# Mutational analysis of a nanobody modelled against MoaE

A surface that mixes aromatic rings, charged side chains and exposed backbone poses a chemical problem: a binder must cover the nonpolar parts without leaving buried polar groups unpaired. The site examined here was of this kind, on the molybdopterin biosynthesis protein MoaE from Aspergillaceae, and the binder was a 125-residue nanobody. All structures were predictions, and every change in binding came from a computer model's assessment of those interfaces, not from measurement.

Target sequence: MRVVEPPAGVRTALSKISSPNAGANILFLGTTRNSFEDRPVSTLSYTAYPPLALKTLSKIAEDAVTKHGLLGVVIGHRLGDVPIGESSIVIAVSAGHRGAAWRAGEEVLEECKEKAEIWKREVFVDGEGEWRANRDRDAEGKLKVVQG

Starting nanobody: QVQLVESGGGSVQAGGSLRLSCAASGSTFIIIAMGWFRQAPGKEREGVAALMTFAGYTYYANSVKGRFTVSLDNAKNTVYLQMNSLKPEDTALYYCAAMTTPADFGINPKNYDYWGQGTQVTVSA

Here is the predicted structure of the unmutated complex.
Amino acid sequence: MRVVEPPAGVRTALSKISSPNAGANILFLGTTRNSFEDRPVSTLSYTAYPPLALKTLSKIAEDAVTKHGLLGVVIGHRLGDVPIGESSIVIAVSAGHRGAAWRAGEEVLEECKEKAEIWKREVFVDGEGEWRANRDRDAEGKLKVVQG
Amino acid sequence: QVQLVESGGGSVQAGGSLRLSCAASGSTFIIIAMGWFRQAPGKEREGVAALMTFAGYTYYANSVKGRFTVSLDNAKNTVYLQMNSLKPEDTALYYCAAMTTPADFGINPKNYDYWGQGTQVTVSA
Repeated sequence: MRVVEPPAGVRTALSKISSPNAGANILFLGTTRNSFEDRPVSTLSYTAYPPLALKTLSKIAEDAVTKHGLLGVVIGHRLGDVPIGESSIVIAVSAGHRGAAWRAGEEVLEECKEKAEIWKREVFVDGEGEWRANRDRDAEGKLKVVQG
Repeated sequence: QVQLVESGGGSVQAGGSLRLSCAASGSTFIIIAMGWFRQAPGKEREGVAALMTFAGYTYYANSVKGRFTVSLDNAKNTVYLQMNSLKPEDTALYYCAAMTTPADFGINPKNYDYWGQGTQVTVSA
């Protein structure tokens, strides 16, 4: 089980979750899209406090292993500027069978979005946005509170 | 718990300068951001300036840009607000605040969960 702050490459992530007992390996890549709310985006910028973010990502990974019986988990999140089409997050999981792998992969992603202390800022063609927490929001724009 | 103690307030003539300090202590929490806020009598508390402690990003209210500078001394867990070219409308009780729960970075007081007791700044014409 590993947590990597600069995103690991796909080949590296898959190697790290490899196990002779794994019948399934699942990979998720989150990539920068070319627009946000119909404004052209040139890049996304990410920042974090690495000791806190790494602790949280490690906890998410450990909990997923316990809950789903995973054989391997890698979570990697890139910091700095992530250009259009490049990956900001890599999640790789392995399990004995595909059901657990799929369920865990989705859950790990949602937990990262809800709990990881990572901020993002759109860099638009015509200016920069503000640093926003990466968590989901309610209809009034408030961050949803998730207590561990 | 985080405890915040402001100092450096006082009276000054318009055009003068003051430097406010905010010492953070007693914390077992990681402080994500430090902010300065102010409240004049009969008015709502408004954001002045903020600093993201781990990345150094700053945010300023438009009314203070170019005049105020927020900075941090990590060794002393102390944030400063250097206030230059002070105007009578800067008169207020100035509060230091800390964000320990992740929220959008900026000067929205709702995103700060620990607060000092304030230091008075008075700017005479």

Residues were numbered sequentially along each chain, without an antibody numbering scheme. Those of MoaE are marked "target" below, and all others belong to the nanobody.

In the starting model, CDR1 lay against target Y49, L52 and W119, while CDR2 covered the strand from target T47 to Y49 and reached target W119, E130 and W131. CDR3 touched both tryptophans and extended along the loop leading to target R137. Each mutant was built on and compared with the current lead, initially the starting nanobody.

## 1. I32M

I32M in CDR1 ranked better than the starting design and became the current lead. Isoleucine had touched only target W119, whereas methionine also reached target Y49, L52 and E117. Its longer, unbranched side chain probably suited the space between these residues. Nearby, F29 gained a backbone hydrogen bond to target Y49 and replaced I30 against target L52.

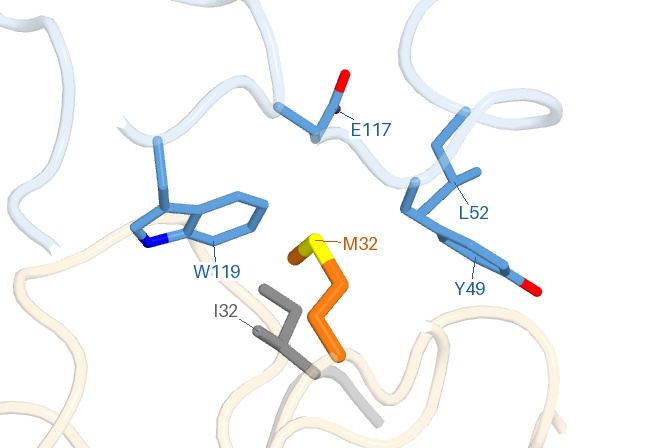
I32M beside target Y49, L52, E117 and W119, with the old side chain in gray, the new one in orange and target residues in blue. Throughout, dashed lines are the polar contacts of just the one model drawn; the discussion ignores those that don't recur across predictions.

## 2. F105L

Computed binding went down with F105L in CDR3, and the mutation was set aside. Leucine preserved both the contact with target W131 and the hydrogen bond between their backbones. The losses appeared in CDR1, where F29 gave up target Y49 and L52 and M32 left target Y49, although I30 regained target L52. The local contacts did not explain the result.

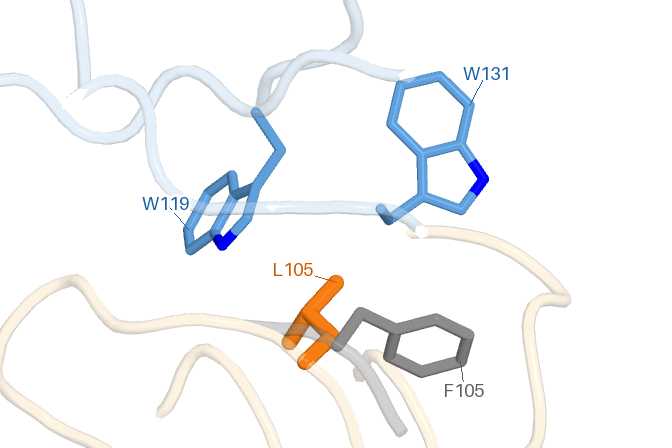
F105L with target W119 and W131.

## 3. Y57W/P102L/D104L

Y57W/P102L/D104L was far inferior by the score and was discarded. In the current lead, Y57 of CDR2 touched target W131, and P102 of CDR3 lay against target E117 and W119. D104 contacted target R132, hydrogen-bonded to the backbone of target A133 and formed a salt bridge with target R137. The mutant could not be placed reliably on the target. Leucine cannot reproduce the polar interactions of aspartate, a plausible cost, but the three effects were not separable.

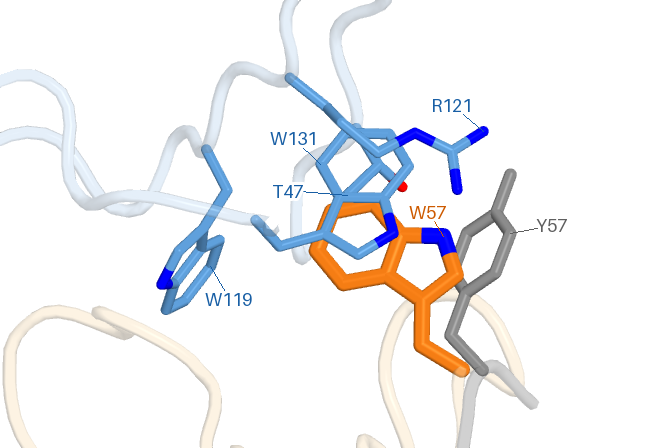
Y57W near target T47, W119, R121 and W131, with the mutant laid onto the earlier design's pose.

## 4. F29V/P102Q/F105L

F29V/P102Q/F105L was expected to enhance affinity, and all three mutations were carried forward. Q102 kept the contacts of proline with target E117 and W119 and added target A133 and R135. It also formed hydrogen bonds from its side chain to the backbone of target I118 and from its own backbone to target R135. L105 held target W131 as phenylalanine had. V29 lost the CDR1 contacts with target Y49 and L52, but I30 touched both.

The new polar contacts made glutamine an attractive explanation, particularly as F105L alone had ranked worse, but its contribution was not isolated.

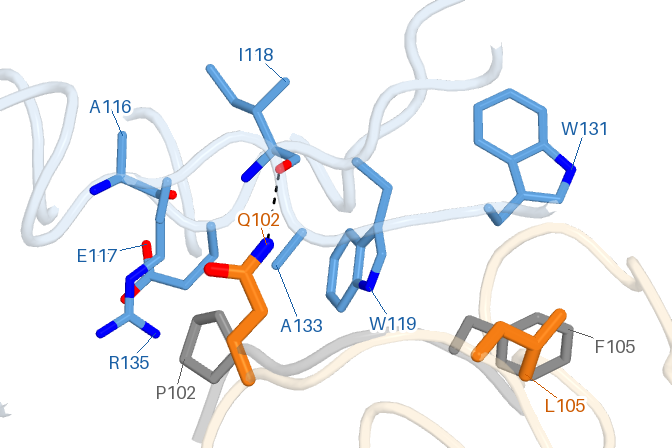
P102Q and F105L among target A116, E117, I118, W119, W131, A133 and R135.

## 5. I30V

The CDR1 mutation I30V was computed to be favorable and joined the current lead. Valine, one carbon smaller, touched target Y49 and L52 just as isoleucine had. The only new interaction was in CDR3, an additional hydrogen bond from Q102 to target R135. A small adjustment of the pose may have been responsible, since the contacts at position 30 offered no explanation.

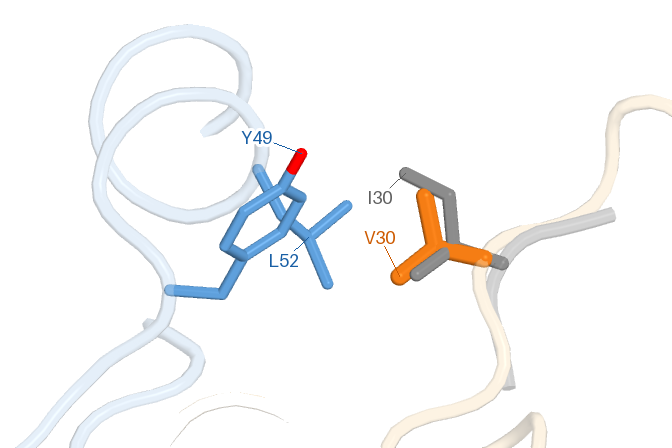
I30V next to target Y49 and L52.

## 6. T53V

T53V in CDR2 ranked worse, so threonine was retained. Neither residue engaged the target consistently. However, F54 lost target A48 and W119 and M32 lost target L52, while A55 gained target T47. Replacing a hydroxyl with a methyl group may have altered how the loop presented the neighboring residues.

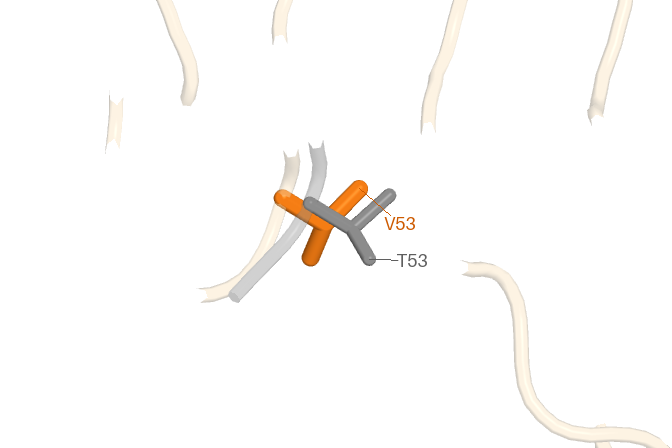
T53V, with no target residue close enough to be drawn.

## 7. V30N/F54Y/Y59F

V30N/F54Y/Y59F was superior by the score and replaced the current lead. Where valine had rested against target Y49 and L52, N30 only grazed target L52. Meanwhile, the backbones of V29 and I31 formed hydrogen bonds to target Y49, and M32 regained contact with that residue.

In CDR2, F54 had covered target T47, A48, Y49 and W119, whereas Y54 lay against target Y49 and P50. Position 59 moved from target E130 to W131, which M52 no longer touched. CDR1 thus appeared to trade nonpolar contact for backbone hydrogen bonding, although this mutant alone could not apportion the gain.

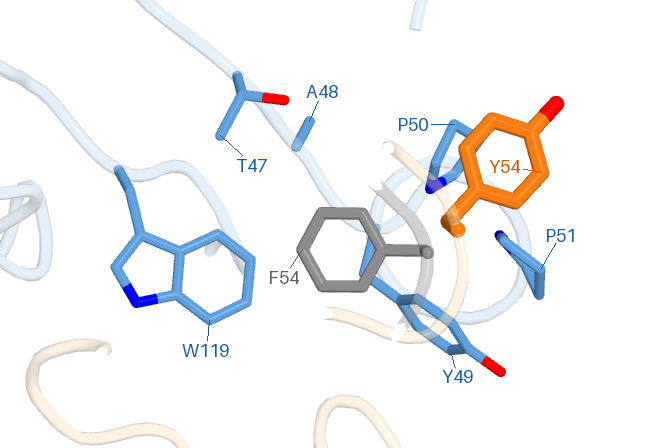
F54Y with target T47, A48, Y49, P50, P51 and W119.

## 8. V29S/M32I/Q102K

Computed binding fell sharply with V29S/M32I/Q102K, which was not kept. S29 preserved the backbone hydrogen bond to target Y49, but I32 retained only target W119 among the partners of methionine. K102 hydrogen-bonded to the backbone of target K113 and A116 in place of the bonds from glutamine to target I118 and R135. D104 also lost its salt bridge with target R137. Reversal of the favorable I32M mutation and rearrangement of CDR3 could both have contributed.

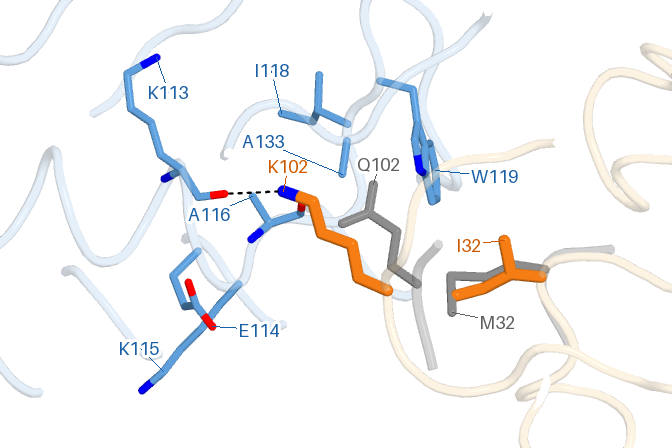
Q102K and M32I with target K113, E114, K115, A116, I118, W119 and A133.

## 9. Y54F/Q102K/D104A

Y54F/Q102K/D104A ranked far worse and left the current lead unchanged. F54 exchanged target P50 for target A48 and W119, and K102 again turned to the backbone of target K113 and A116. Alanine at 104 merely brushed target A133, losing the salt bridge and hydrogen bond of aspartate. The backbone bonds from I31 to target Y49 and from L105 to target W131 also disappeared. The polar network was therefore disturbed at both ends of the interface, with no single mutation identifiable as the cause.

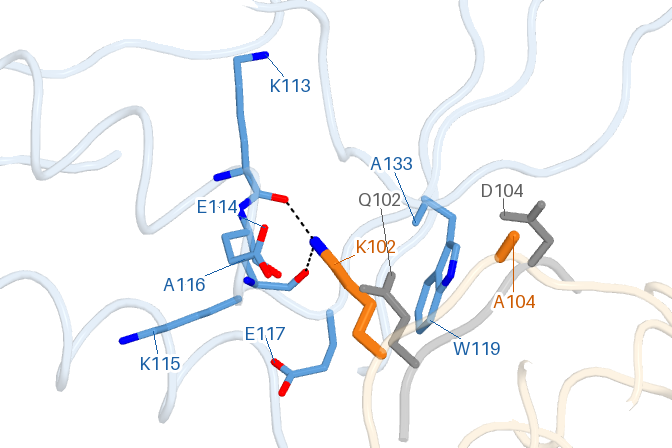
Q102K and D104A with target K113, E114, K115, A116, E117, W119 and A133.

## 10. D104W

D104W was expected to reduce affinity greatly and was rejected. The model found no dependable binding orientation for it. Aspartate had offered a compact negative charge to target R137 and a hydrogen-bond acceptor to the backbone of target A133, and a bulky, neutral indole could replace neither. This single mutation supported the inference that removing D104 had also harmed mutants 3 and 9.

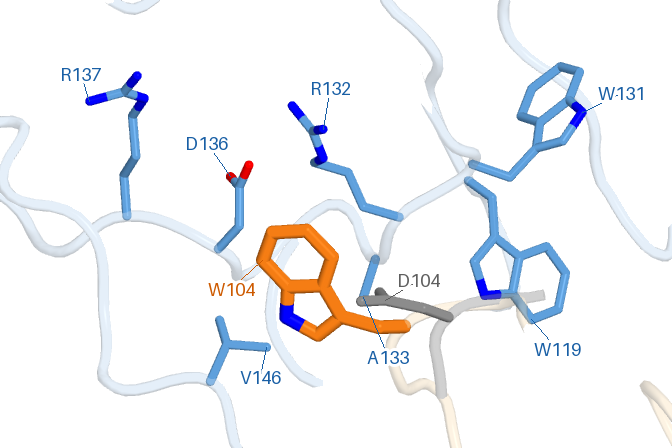
D104W with target W119, W131, R132, A133, D136, R137 and V146.

## 11. L105N

L105N was computed to be strongly unfavorable, and leucine stayed. Asparagine maintained the backbone hydrogen bond with target W131 but lost the side-chain contacts that leucine made with target W119 and W131. M52 also lost target A48. Because the two side chains are similar in size, the result suggested that the tryptophans required a nonpolar partner and that the backbone bond alone was insufficient.

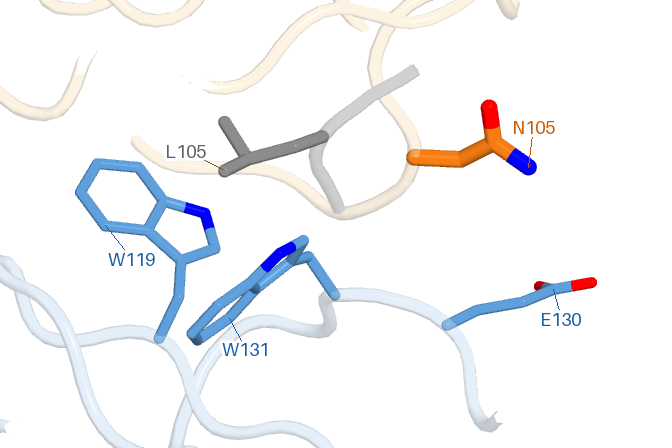
L105N beside target W119, E130 and W131.

## 12. I31T

The CDR1 mutant I31T was inferior by the score and was dropped. Both residues met the target only through a backbone hydrogen bond to target Y49, and N30 even gained contact with target L52. The interface did not account for the decline. Isoleucine may have helped to support the loop from within the nanobody.

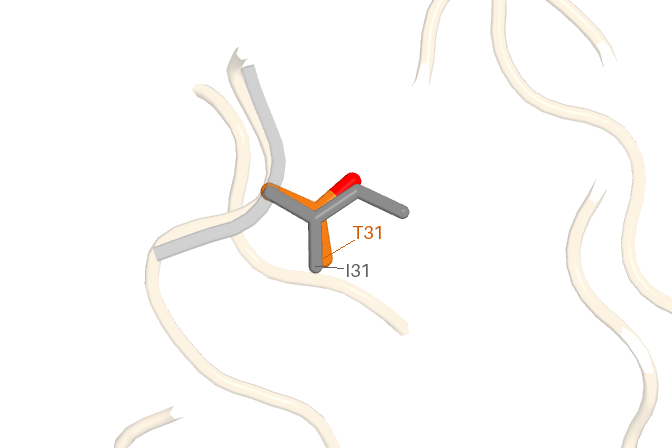
I31T, with no target residue near enough to be shown.

## 13. N30V

Restoring valine with N30V lowered computed binding, so asparagine remained. V30 recovered its contacts with target Y49 and L52, but V29 and I31 both lost their backbone hydrogen bonds to target Y49. This reversion isolated one part of mutant 7 and indicated that, in this background, asparagine favored a loop conformation whose hydrogen bonds outweighed the extra nonpolar contact.

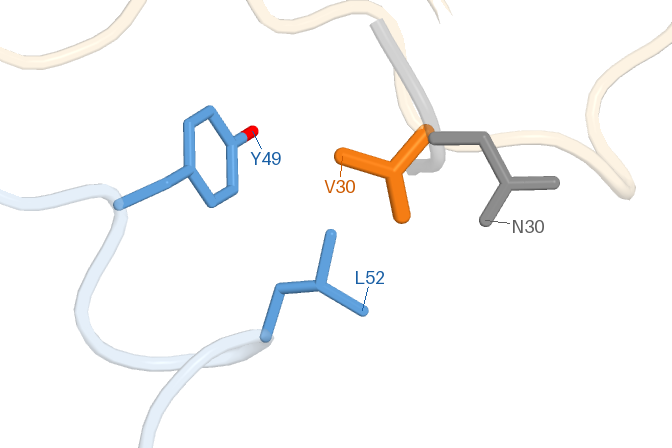
N30V alongside target Y49 and L52.

## 14. V29Y/T53W/L105W

V29Y/T53W/L105W ranked much worse and was not pursued. Y29 lost the backbone hydrogen bond to target Y49 and only skimmed target L52. W53 found no consistent partner, whereas threonine had lightly touched target Y49. W105 kept the interactions of leucine with both target tryptophans, and M52 regained target W131. In CDR1, however, I31 lost its bond to target Y49, and M32 left target Y49 and L52. The added bulk may have displaced that loop, though the responsible ring was not identified.

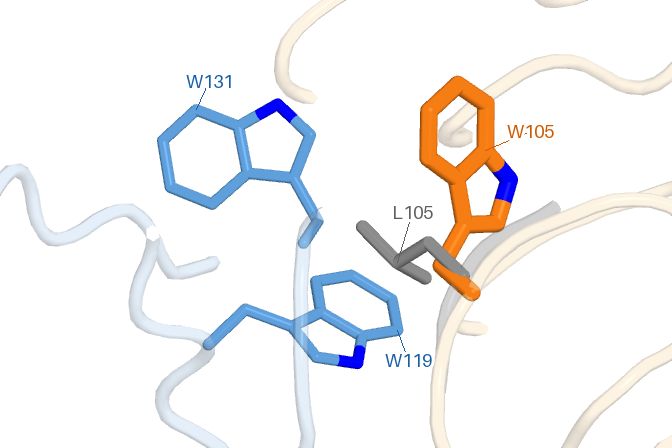
L105W against target W119 and W131.

## 15. N30V/Y57F/L105E

A large reduction in affinity was predicted for N30V/Y57F/L105E, and the current lead stood. No trustworthy pose was available to show new contacts. N30V had already been unfavorable alone, and Y57F removed the hydroxyl from a ring touching target T47 and W131. L105E put a charge where leucine had met target W119 and W131, a probable liability given the L105N result. The individual costs remained unresolved.

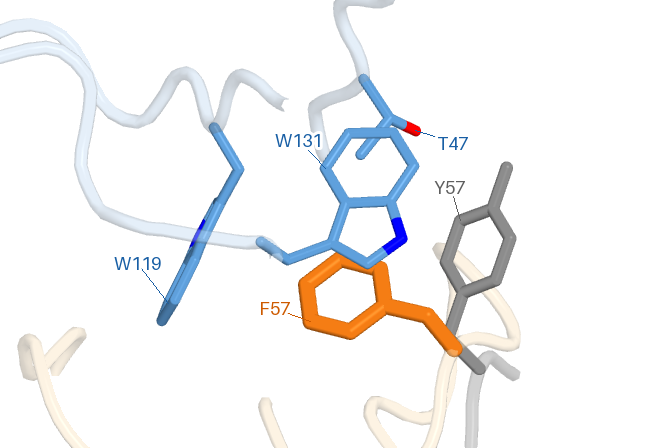
Y57F near target T47, W119 and W131.

## 16. I31Q/D104Y/L105R

I31Q/D104Y/L105R was markedly inferior by the score and was discarded. Its placement on the target was also uncertain. The mutations removed the carboxylate paired with target R137, introduced a charge beside the two target tryptophans and made position 31 polar. Each position had been sensitive to a single mutation, so any of the three could have contributed.

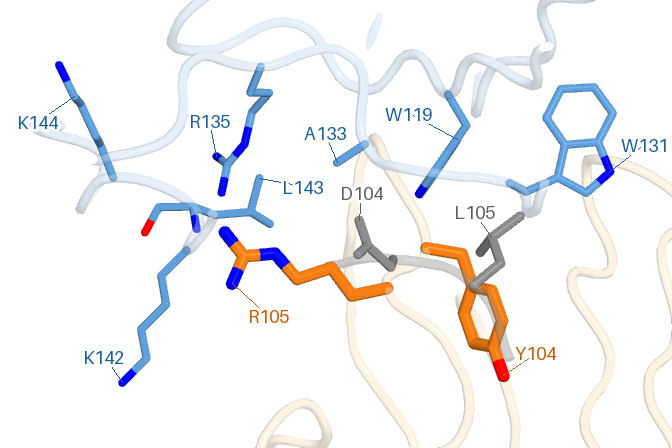
D104Y and L105R with target W119, W131, A133, R135, K142, L143 and K144, with the mutant laid onto the earlier design's pose.

## 17. I31E

Computed binding went down steeply with I31E, and isoleucine was kept. Glutamate made only glancing contact with target Y49 and L52. The backbone hydrogen bonds to target Y49 passed from residues 29 and 31 to M32, A33 and T53, while the M32 side chain lost target Y49 and L52. This shift suggested that the charge had repositioned CDR1, and the replacement bonds apparently did not compensate.

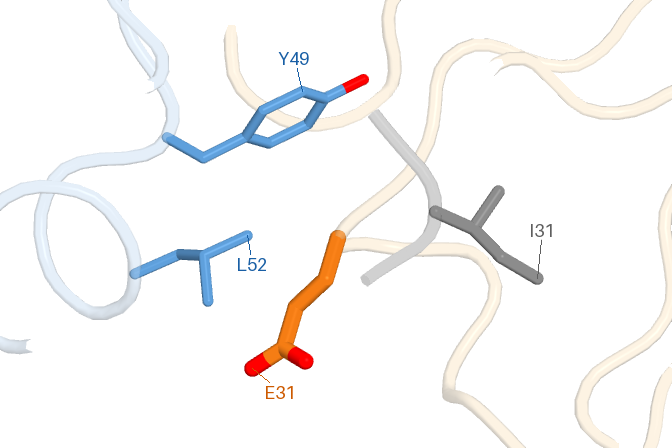
I31E near target Y49 and L52, with the old binder laid onto the new pose.

## Final design and requirements of the site

Mutant 7 was the best design overall. It carried F29V/I30N/I32M/F54Y/Y59F/P102Q/F105L relative to the starting nanobody, ranked far better than it and had a confidently predicted interface.

Final nanobody: QVQLVESGGGSVQAGGSLRLSCAASGSTVNIMAMGWFRQAPGKEREGVAALMTYAGYTFYANSVKGRFTVSLDNAKNTVYLQMNSLKPEDTALYYCAAMTTQADLGINPKNYDYWGQGTQVTVSA

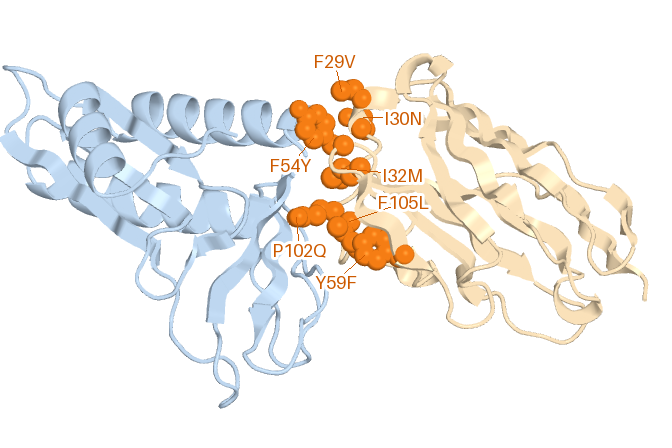
The final complex, with the target in pale blue, the nanobody in pale orange and the side chains that differ from the start as orange spheres.

In CDR3, the predictions favored aspartate at 104, paired with target R137 and the backbone of target A133, and a nonpolar residue at 105 against target W119 and W131. Leucine filled that role in the final design, although phenylalanine had ranked better in the only direct comparison. Glutamine at 102 linked target I118 and R135 but was never tested alone. Backbone hydrogen bonds from A103 to target W119 and from L105 to target W131 completed this region.

In CDR1, they favored a long, flexible, nonpolar side chain at 32, where methionine spanned target Y49, L52, E117 and W119. Asparagine at 30 and isoleucine at 31 were preferred in a loop whose backbone hydrogen-bonded to target Y49. In CDR2, M52, Y54, Y57 and F59 supplied nonpolar and aromatic cover from target T47 to P50 and over the two tryptophans, though their individual contributions were not established.

The predictions argued against removing the carboxylate at 104, placing polar or charged side chains at 31 or 105, and replacing T53 with valine. Lysine at 102 and tryptophan at 53, 57 or 105 appeared only in poorly ranked combinations, which was weaker evidence against them. Overall, the model favored covering the target's aromatic residues while preserving the hydrogen bonds and salt bridge around them.